User: The target is a response regulatory domain-containing protein from the Cyanobacteriota/Melainabacteria group, and the binder is an antibody Fv.

Target: MAKKILIIEDYPATSKMIADILELEGFEAVIEPDGITGLKKAAEEKPDLILLDIMLPGMDGLEVCTALKTDPRTKTIPIIILSVKASNEEIKAGLDCGAEDYITKPFEPLQLIEAVKKYLI

Starting design: VH: EVKLVESGPELKKPGETVKISCKASGFTSTDYNVNWVKQAPGKGLKWMGWIYVKTGKLTYADDFKGRFAFSLETSASTAYLQINNLKNEDTATYFCARKLIGSPSSEYWGQGTTLTVSS VL: DIVMTQAPATLSVTPGDRVSLSCRASQSIGIVVYWYQQKSHESPRLLLKYNSTLNSGIPSRFSGSGSGSDFTLTINSVEPEDVGMYYCQNGSGDVRTFGGGTKLEIK

Computed backbone of the complex, before any changes:
Amino acid sequence: MAKKILIIEDYPATSKMIADILELEGFEAVIEPDGITGLKKAAEEKPDLILLDIMLPGMDGLEVCTALKTDPRTKTIPIIILSVKASNEEIKAGLDCGAEDYITKPFEPLQLIEAVKKYLI
Amino acid sequence: EVKLVESGPELKKPGETVKISCKASGFTSTDYNVNWVKQAPGKGLKWMGWIYVKTGKLTYADDFKGRFAFSLETSASTAYLQINNLKNEDTATYFCARKLIGSPSSEYWGQGTTLTVSS
Amino acid sequence: DIVMTQAPATLSVTPGDRVSLSCRASQSIGIVVYWYQQKSHESPRLLLKYNSTLNSGIPSRFSGSGSGSDFTLTINSVEPEDVGMYYCQNGSGDVRTFGGGTKLEIK
Repeated sequence: MAKKILIIEDYPATSKMIADILELEGFEAVIEPDGITGLKKAAEEKPDLILLDIMLPGMDGLEVCTALKTDPRTKTIPIIILSVKASNEEIKAGLDCGAEDYITKPFEPLQLIEAVKKYLI
Repeated sequence: EVKLVESGPELKKPGETVKISCKASGFTSTDYNVNWVKQAPGKGLKWMGWIYVKTGKLTYADDFKGRFAFSLETSASTAYLQINNLKNEDTATYFCARKLIGSPSSEYWGQGTTLTVSS
Repeated sequence: DIVMTQAPATLSVTPGDRVSLSCRASQSIGIVVYWYQQKSHESPRLLLKYNSTLNSGIPSRFSGSGSGSDFTLTINSVEPEDVGMYYCQNGSGDVRTFGGGTKLEIK
């Protein structure tokens, strides 16, 4: 069965590009456009990995990451943060919320694929 | 030098409209949620909802769906809270707060605007 | 909406006391809880984020514990400047409900 990757990203062009990259690599991609629906989908679909944008309006990606990592239903799912936020302090905050990795935008498709494969299994 | 300054005190009669402003200075991005919080005299804080400065996407708490409207100045430096058809129960201090999205330590509060609604 | 219930409504204490303030959520919210202090005639001030992480500039006498639906703010040794209202706030979900608050006062 294909590994399922949840993409939590509010910008449709970005989420579609990521989904296309992942599907070409044989992954199943599920897109959620905001943090609230992302939280619900993570618990319901139990994806193998979550790609999470920090820059979500309303409940932001740091809050979402913290919620996912403190919920017994989702805390074991690997999270990779994708963000334009690139300062050392911002990267540290993302990793301190429990994310396994942090990729700054813009990124190369191969960089994303390698990071995803690293945290599956 | 990052500051939020709210508009001055308001004295209104029931049925009137008020528009409270929250002006930001020293901010360099639009990646903020602006929160509005009501505090009636002698009461606790009540979250009214928020508006995302970058896009204008908003959410109202259930008790504030109807007579309350959040909006933004075109430059996005000022957020507004409008209360239509004022009632005595709208007497309160109204706070605005900006939280930078994706930042570990960026939350700023206005000083509050006192609204008195009496006949 | 998630209801946040705080207890006690009022605490009267002596400087140096260790005090604990309770906040209970109506359903599990993990640790996405914020704690605020509001002194008389002032705006709220963020004390703790994610229940237990101190905000910048907040004294280490403040600490948070708990998870799920039961949260505690502890002030290890109360100082006179700690007088004021303390609120918890839900950060998990669309509606970011405040608790009813706990008033801290000095005898």

How does it sit?

Model: Every structure and outcome here is a computed prediction, not a measurement. Numbering is sequential along each chain; H: and L: mark the heavy and light chains, and unprefixed residues are the target's. The heavy chain covers the M55 to D60 loop, with H:G102 hydrogen-bonding to D60 through its backbone. The light chain lies along the helix bearing E63, T66, A67 and T70, where L:R96 forms a salt bridge with E63. This design is the initial template, meaning the best so far.

User: What happens with H:I101L and L:S92Y?

Model: H:I101 packs against M55, L56 and D60, while L:S92 grazes M59. The pair is expected to enhance affinity and becomes the template. H:L101 keeps only M55, but L:Y92 rests on L39, M59 and A67, and H:P104 gains E90. Covering that hydrophobic patch with a ring plausibly helps, though neither edit is tested alone.

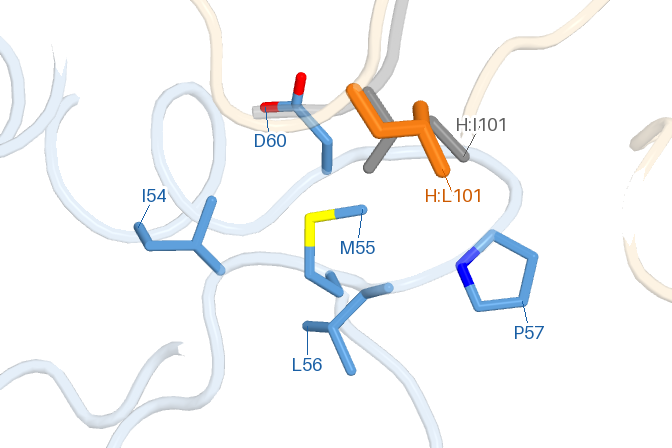
H:I101L near M55, L56 and D60, with the old side chain gray, the new one orange and target residues blue. Here and below, any dashes link polar atoms that lie close in one sampled model; only those that persist from model to model count as bonds in the text.

User: And L:G30H with L:Y34R?

Model: L:G30 brushes T70, and L:Y34 hydrogen-bonds to E63. This design is expected to reduce affinity sharply, so the template stays. No reliable pose emerges. Arginine could complement E63 in charge, but may not fit where the tyrosine does.

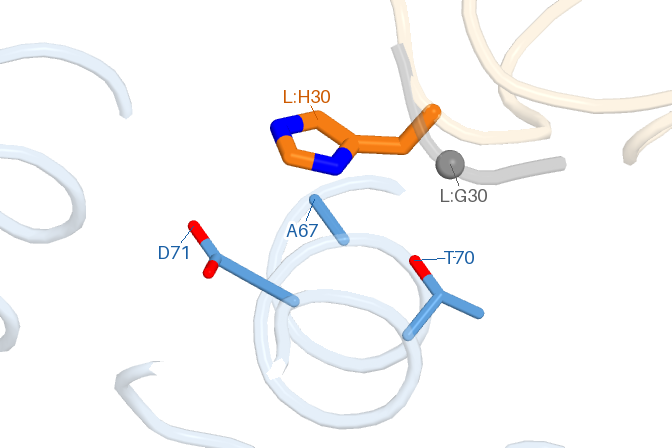
L:G30H beside A67, T70 and D71.

User: What about H:P104R and L:G91Y?

Model: H:P104 lies against E89, E90 and A93; L:G91 lightly touches M59 and E63. These edits are expected to reduce affinity greatly and are dropped. The model cannot place the binder with confidence, perhaps because a ring crowds the glycine's space.

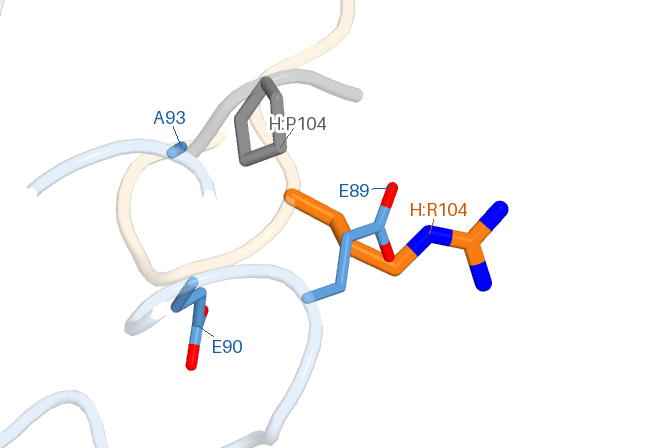
H:P104R overlaid on the template's pose, near E89, E90 and A93.

User: How do H:P104A and L:Y92A fare?

Model: The proline meets E89, E90 and A93, and the tyrosine covers L39, M59 and A67. Together the alanines are expected to reduce affinity substantially, and neither is kept. H:A104 has no lasting contact and L:A92 only skims M59, so lost packing is the likely cost.

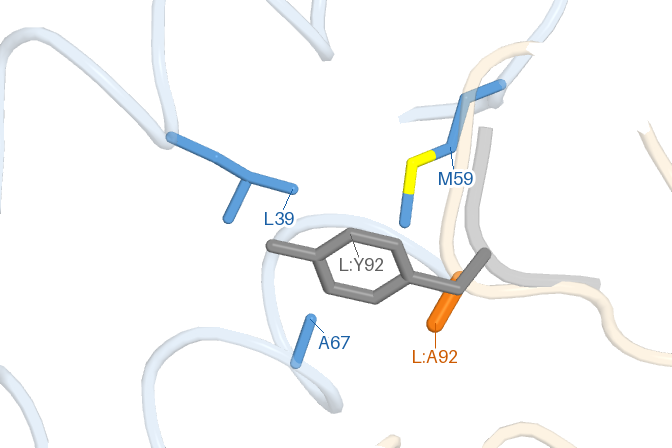
L:Y92A with L39, M59 and A67.

User: What do H:S106K and L:I31K do?

Model: H:S106 makes no consistent target contact, while L:I31 rests on T66 and T70. The design is expected to enhance affinity, and both lysines join the template. H:K106 still holds no contact, L:K31 retains only T70, and H:P104 loses E90. The contacts don't explain the gain, though positive charge might suit this acidic target at a distance.

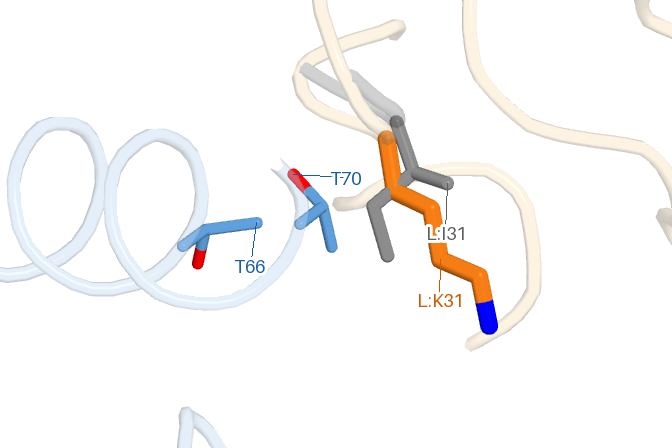
L:I31K next to T66 and T70.

User: And H:L101I with L:G30F?

Model: H:L101 contacts M55, and L:G30 just reaches T70. Affinity is expected to stay about level, so the template stands. H:I101 keeps M55 and L:F30 spreads over A67, T70 and D71, but a salt bridge from H:K99 to E63 disappears. Gains and losses may cancel.

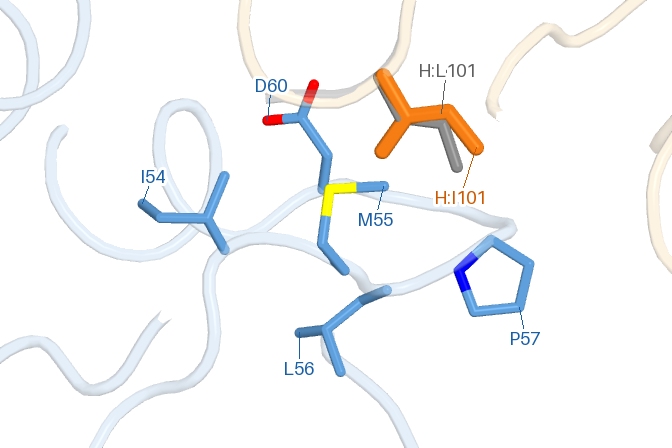
H:L101I beside the target loop from I54 to D60.

User: What comes of H:D31E and H:P104E?

Model: H:D31 packs against M55 and forms a salt bridge with K85; H:P104 now lacks a stable contact. The edits are expected to reduce affinity and are set aside. H:E31 keeps M55 but misses K85, H:E104 sits near the like-charged E90, and H:G102 loses its bond to D60. Repulsion and lost polar contacts could both contribute.

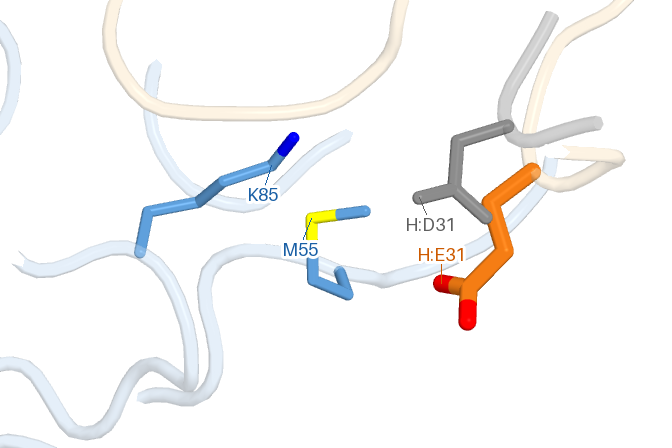
H:D31E with M55 and K85.

User: How about H:N33E and L:D94Y?

Model: In the template, H:N33 grazes G58 and L:D94 hydrogen-bonds to the M59 backbone. This pairing is expected to reduce affinity, leaving the template unchanged. H:E33 bonds to the G58 backbone, while L:Y94 bonds to D34 and packs against I36 and G58. These gains don't account for the result; giving up the M59 bond may matter.

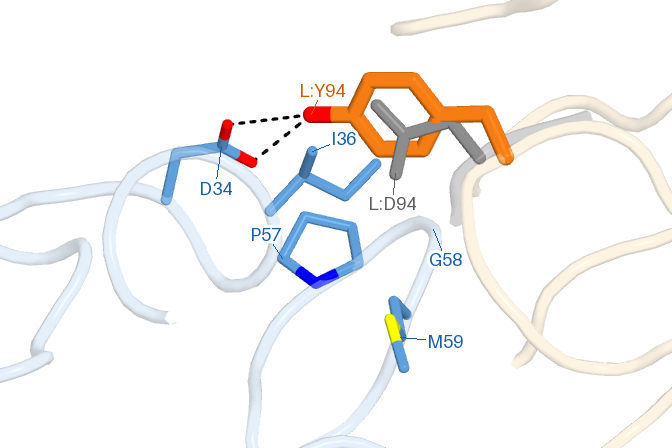
L:D94Y among D34, I36, G58 and M59.

User: What about H:L100F with L:Y92D?

Model: H:L100 has no regular target contact, whereas L:Y92 covers L39, M59 and A67. The combination is expected to reduce affinity markedly and is discarded. H:F100 only brushes D60, L:D92 scarcely reaches the patch, and the H:D31 and H:K99 salt bridges vanish. A short, charged side chain probably suits this nonpolar surface poorly.

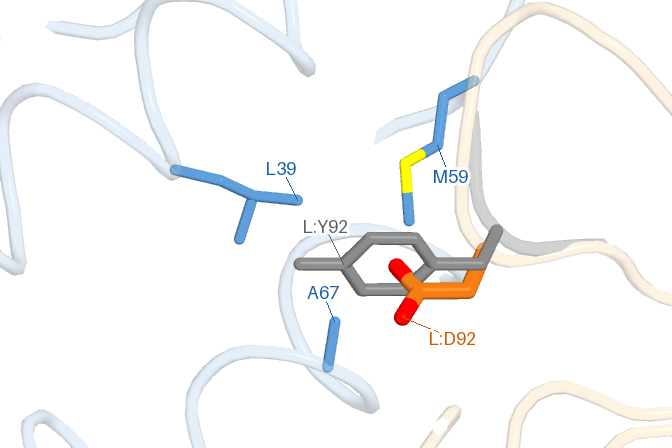
L:Y92D facing L39, M59 and A67.

User: And H:S103R plus L:G91R?

Model: H:S103 skims L62, and L:G91 skims M59 and E63. The two arginines are expected to reduce affinity steeply, so neither is retained. H:R103 packs against E90 and L:R91 forms a salt bridge with E63, but the hydrogen bonds from L:Y34 to E63 and H:G102 to D60 go. As with L:G91Y, bulk may disturb a tight fit.

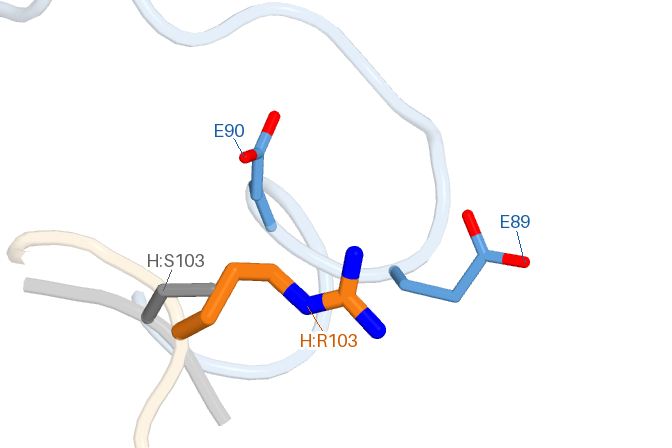
H:S103R near E89 and E90.

User: What happens with H:W50L and L:V32W?

Model: H:W50 lies on G58, and L:V32 nestles against E63, T66 and A67. This design is expected to reduce affinity severely, and the template holds. Without a trustworthy pose the cause is uncertain: leucine may cover G58 poorly, or tryptophan may collide with the helix.

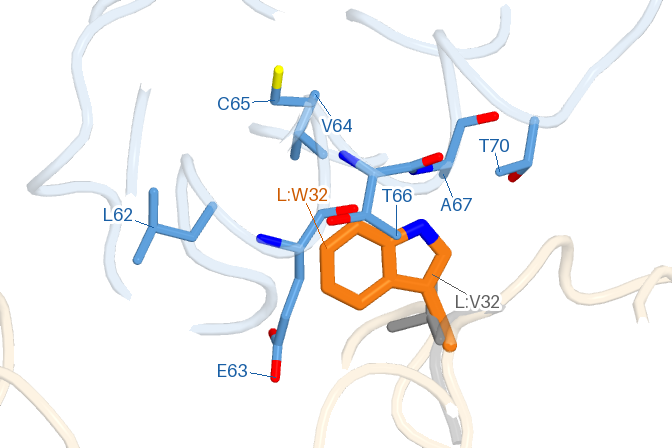
L:V32W overlaid on the template's pose, near E63, T66 and A67.

User: How do H:Y52S and L:G93N do?

Model: H:Y52 packs against P57, while L:G93 has glancing contact with I36 and M59. They are expected to reduce affinity and are not adopted. H:S52 hardly reaches P57, and L:N93 adds no packing. H:K54 gains a salt bridge with D10, but H:D31 loses K85 and L:Y92 loses M59. Removing a favorable ring-on-proline contact is a plausible cost.

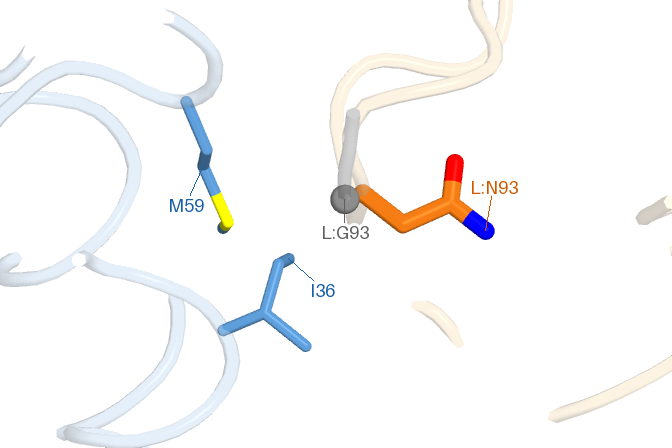
L:G93N beside I36 and M59.

User: What about H:L101Y and H:P104V?

Model: The leucine touches M55, and the proline has no persistent partner. These edits are expected to reduce affinity, so the template remains. H:Y101 still meets M55 and H:V104 reaches E89 and E90, but H:G102 releases D60. Either edit may shift the loop's backbone.

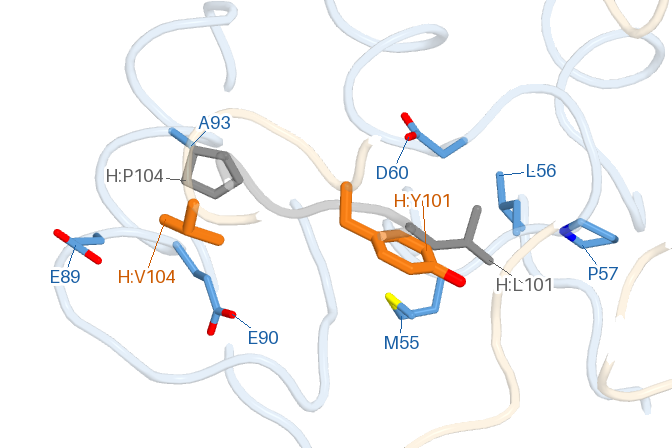
H:L101Y and H:P104V with M55, D60, E89 and E90.

User: And L:Y50N with L:Y92R?

Model: L:Y50 spans L62, E63, T66 and C97; L:Y92 covers L39, M59 and A67. Replacing both is expected to reduce affinity considerably, and the tyrosines stay. L:N50 keeps only T66. L:R92 retains L39 and M59 and forms a salt bridge with D71, but approaches the positive R73. The H:K99 salt bridge and L:D94 hydrogen bond also go. The new ion pair seems a poor trade for broad aromatic packing.

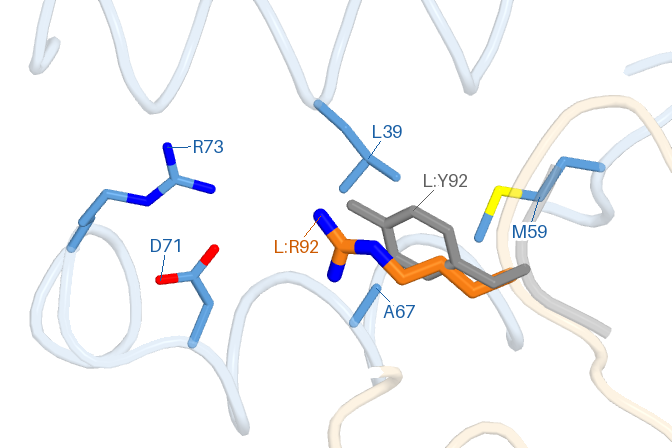
L:Y92R among L39, M59, A67, D71 and R73.

User: What do H:S103P and L:G30L do?

Model: H:S103 lightly touches L62, as L:G30 does T70. The design is expected to reduce affinity and is not carried forward. H:P103 packs against I54, L62, K85, E90, A93 and G94 and makes a backbone hydrogen bond to K85, while L:L30 meets A67, T70 and D71. However, H:D31 loses K85 and H:G102 loses D60, which may outweigh the added packing.

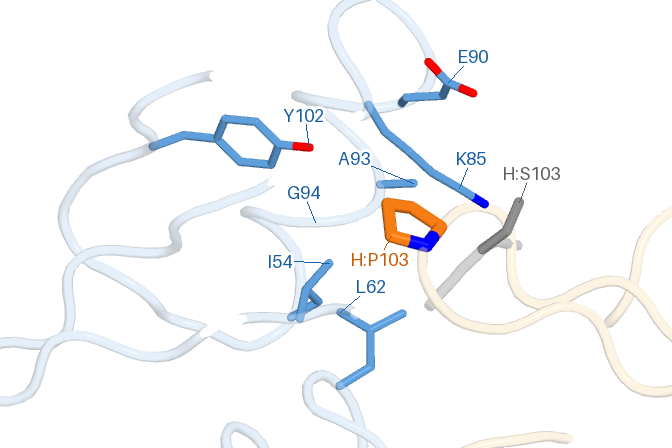
H:S103P surrounded by the target's I54, L62, K85, E90, A93 and G94.

User: Which design is best overall?

Model: The template carrying H:I101L, H:S106K, L:I31K and L:S92Y. It is expected to enhance affinity greatly over the start, and its interface is predicted with confidence.

Final design: VH: EVKLVESGPELKKPGETVKISCKASGFTSTDYNVNWVKQAPGKGLKWMGWIYVKTGKLTYADDFKGRFAFSLETSASTAYLQINNLKNEDTATYFCARKLLGSPSKEYWGQGTTLTVSS VL: DIVMTQAPATLSVTPGDRVSLSCRASQSIGKVVYWYQQKSHESPRLLLKYNSTLNSGIPSRFSGSGSGSDFTLTINSVEPEDVGMYYCQNGYGDVRTFGGGTKLEIK

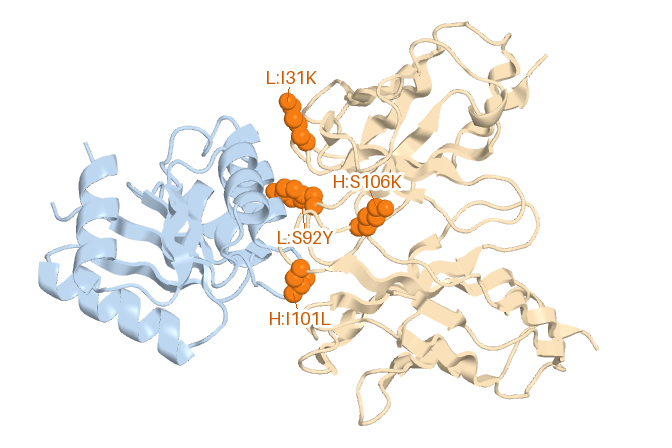
The final complex, with the target pale blue, the binder pale orange and side chains that differ from the start as orange spheres.

User: What does this target want from a binder?

Model: Because the edits come in pairs, single-position lessons are inferences. The predictions favor aromatic cover: L:Y92 on L39, M59 and A67, L:Y50 on L62, E63, T66 and C97, H:W50 on G58, and H:Y52 on P57. Aliphatic side chains suit H:101 against M55, with small ones at L:32 and glycine at L:91. Lysines at L:31 and H:106 are favored as a pair.

They also favor keeping the polar network: L:Y34, L:R96 and H:K99 around E63, H:D31 with K85, L:D94 with the M59 backbone, and the H:G102 backbone with D60. Every design that loses that last bond is predicted to bind more weakly. Avoid bulk at L:32 or L:91, small or charged replacements for L:Y92, an acid near E90, and extra packing that costs established polar contacts.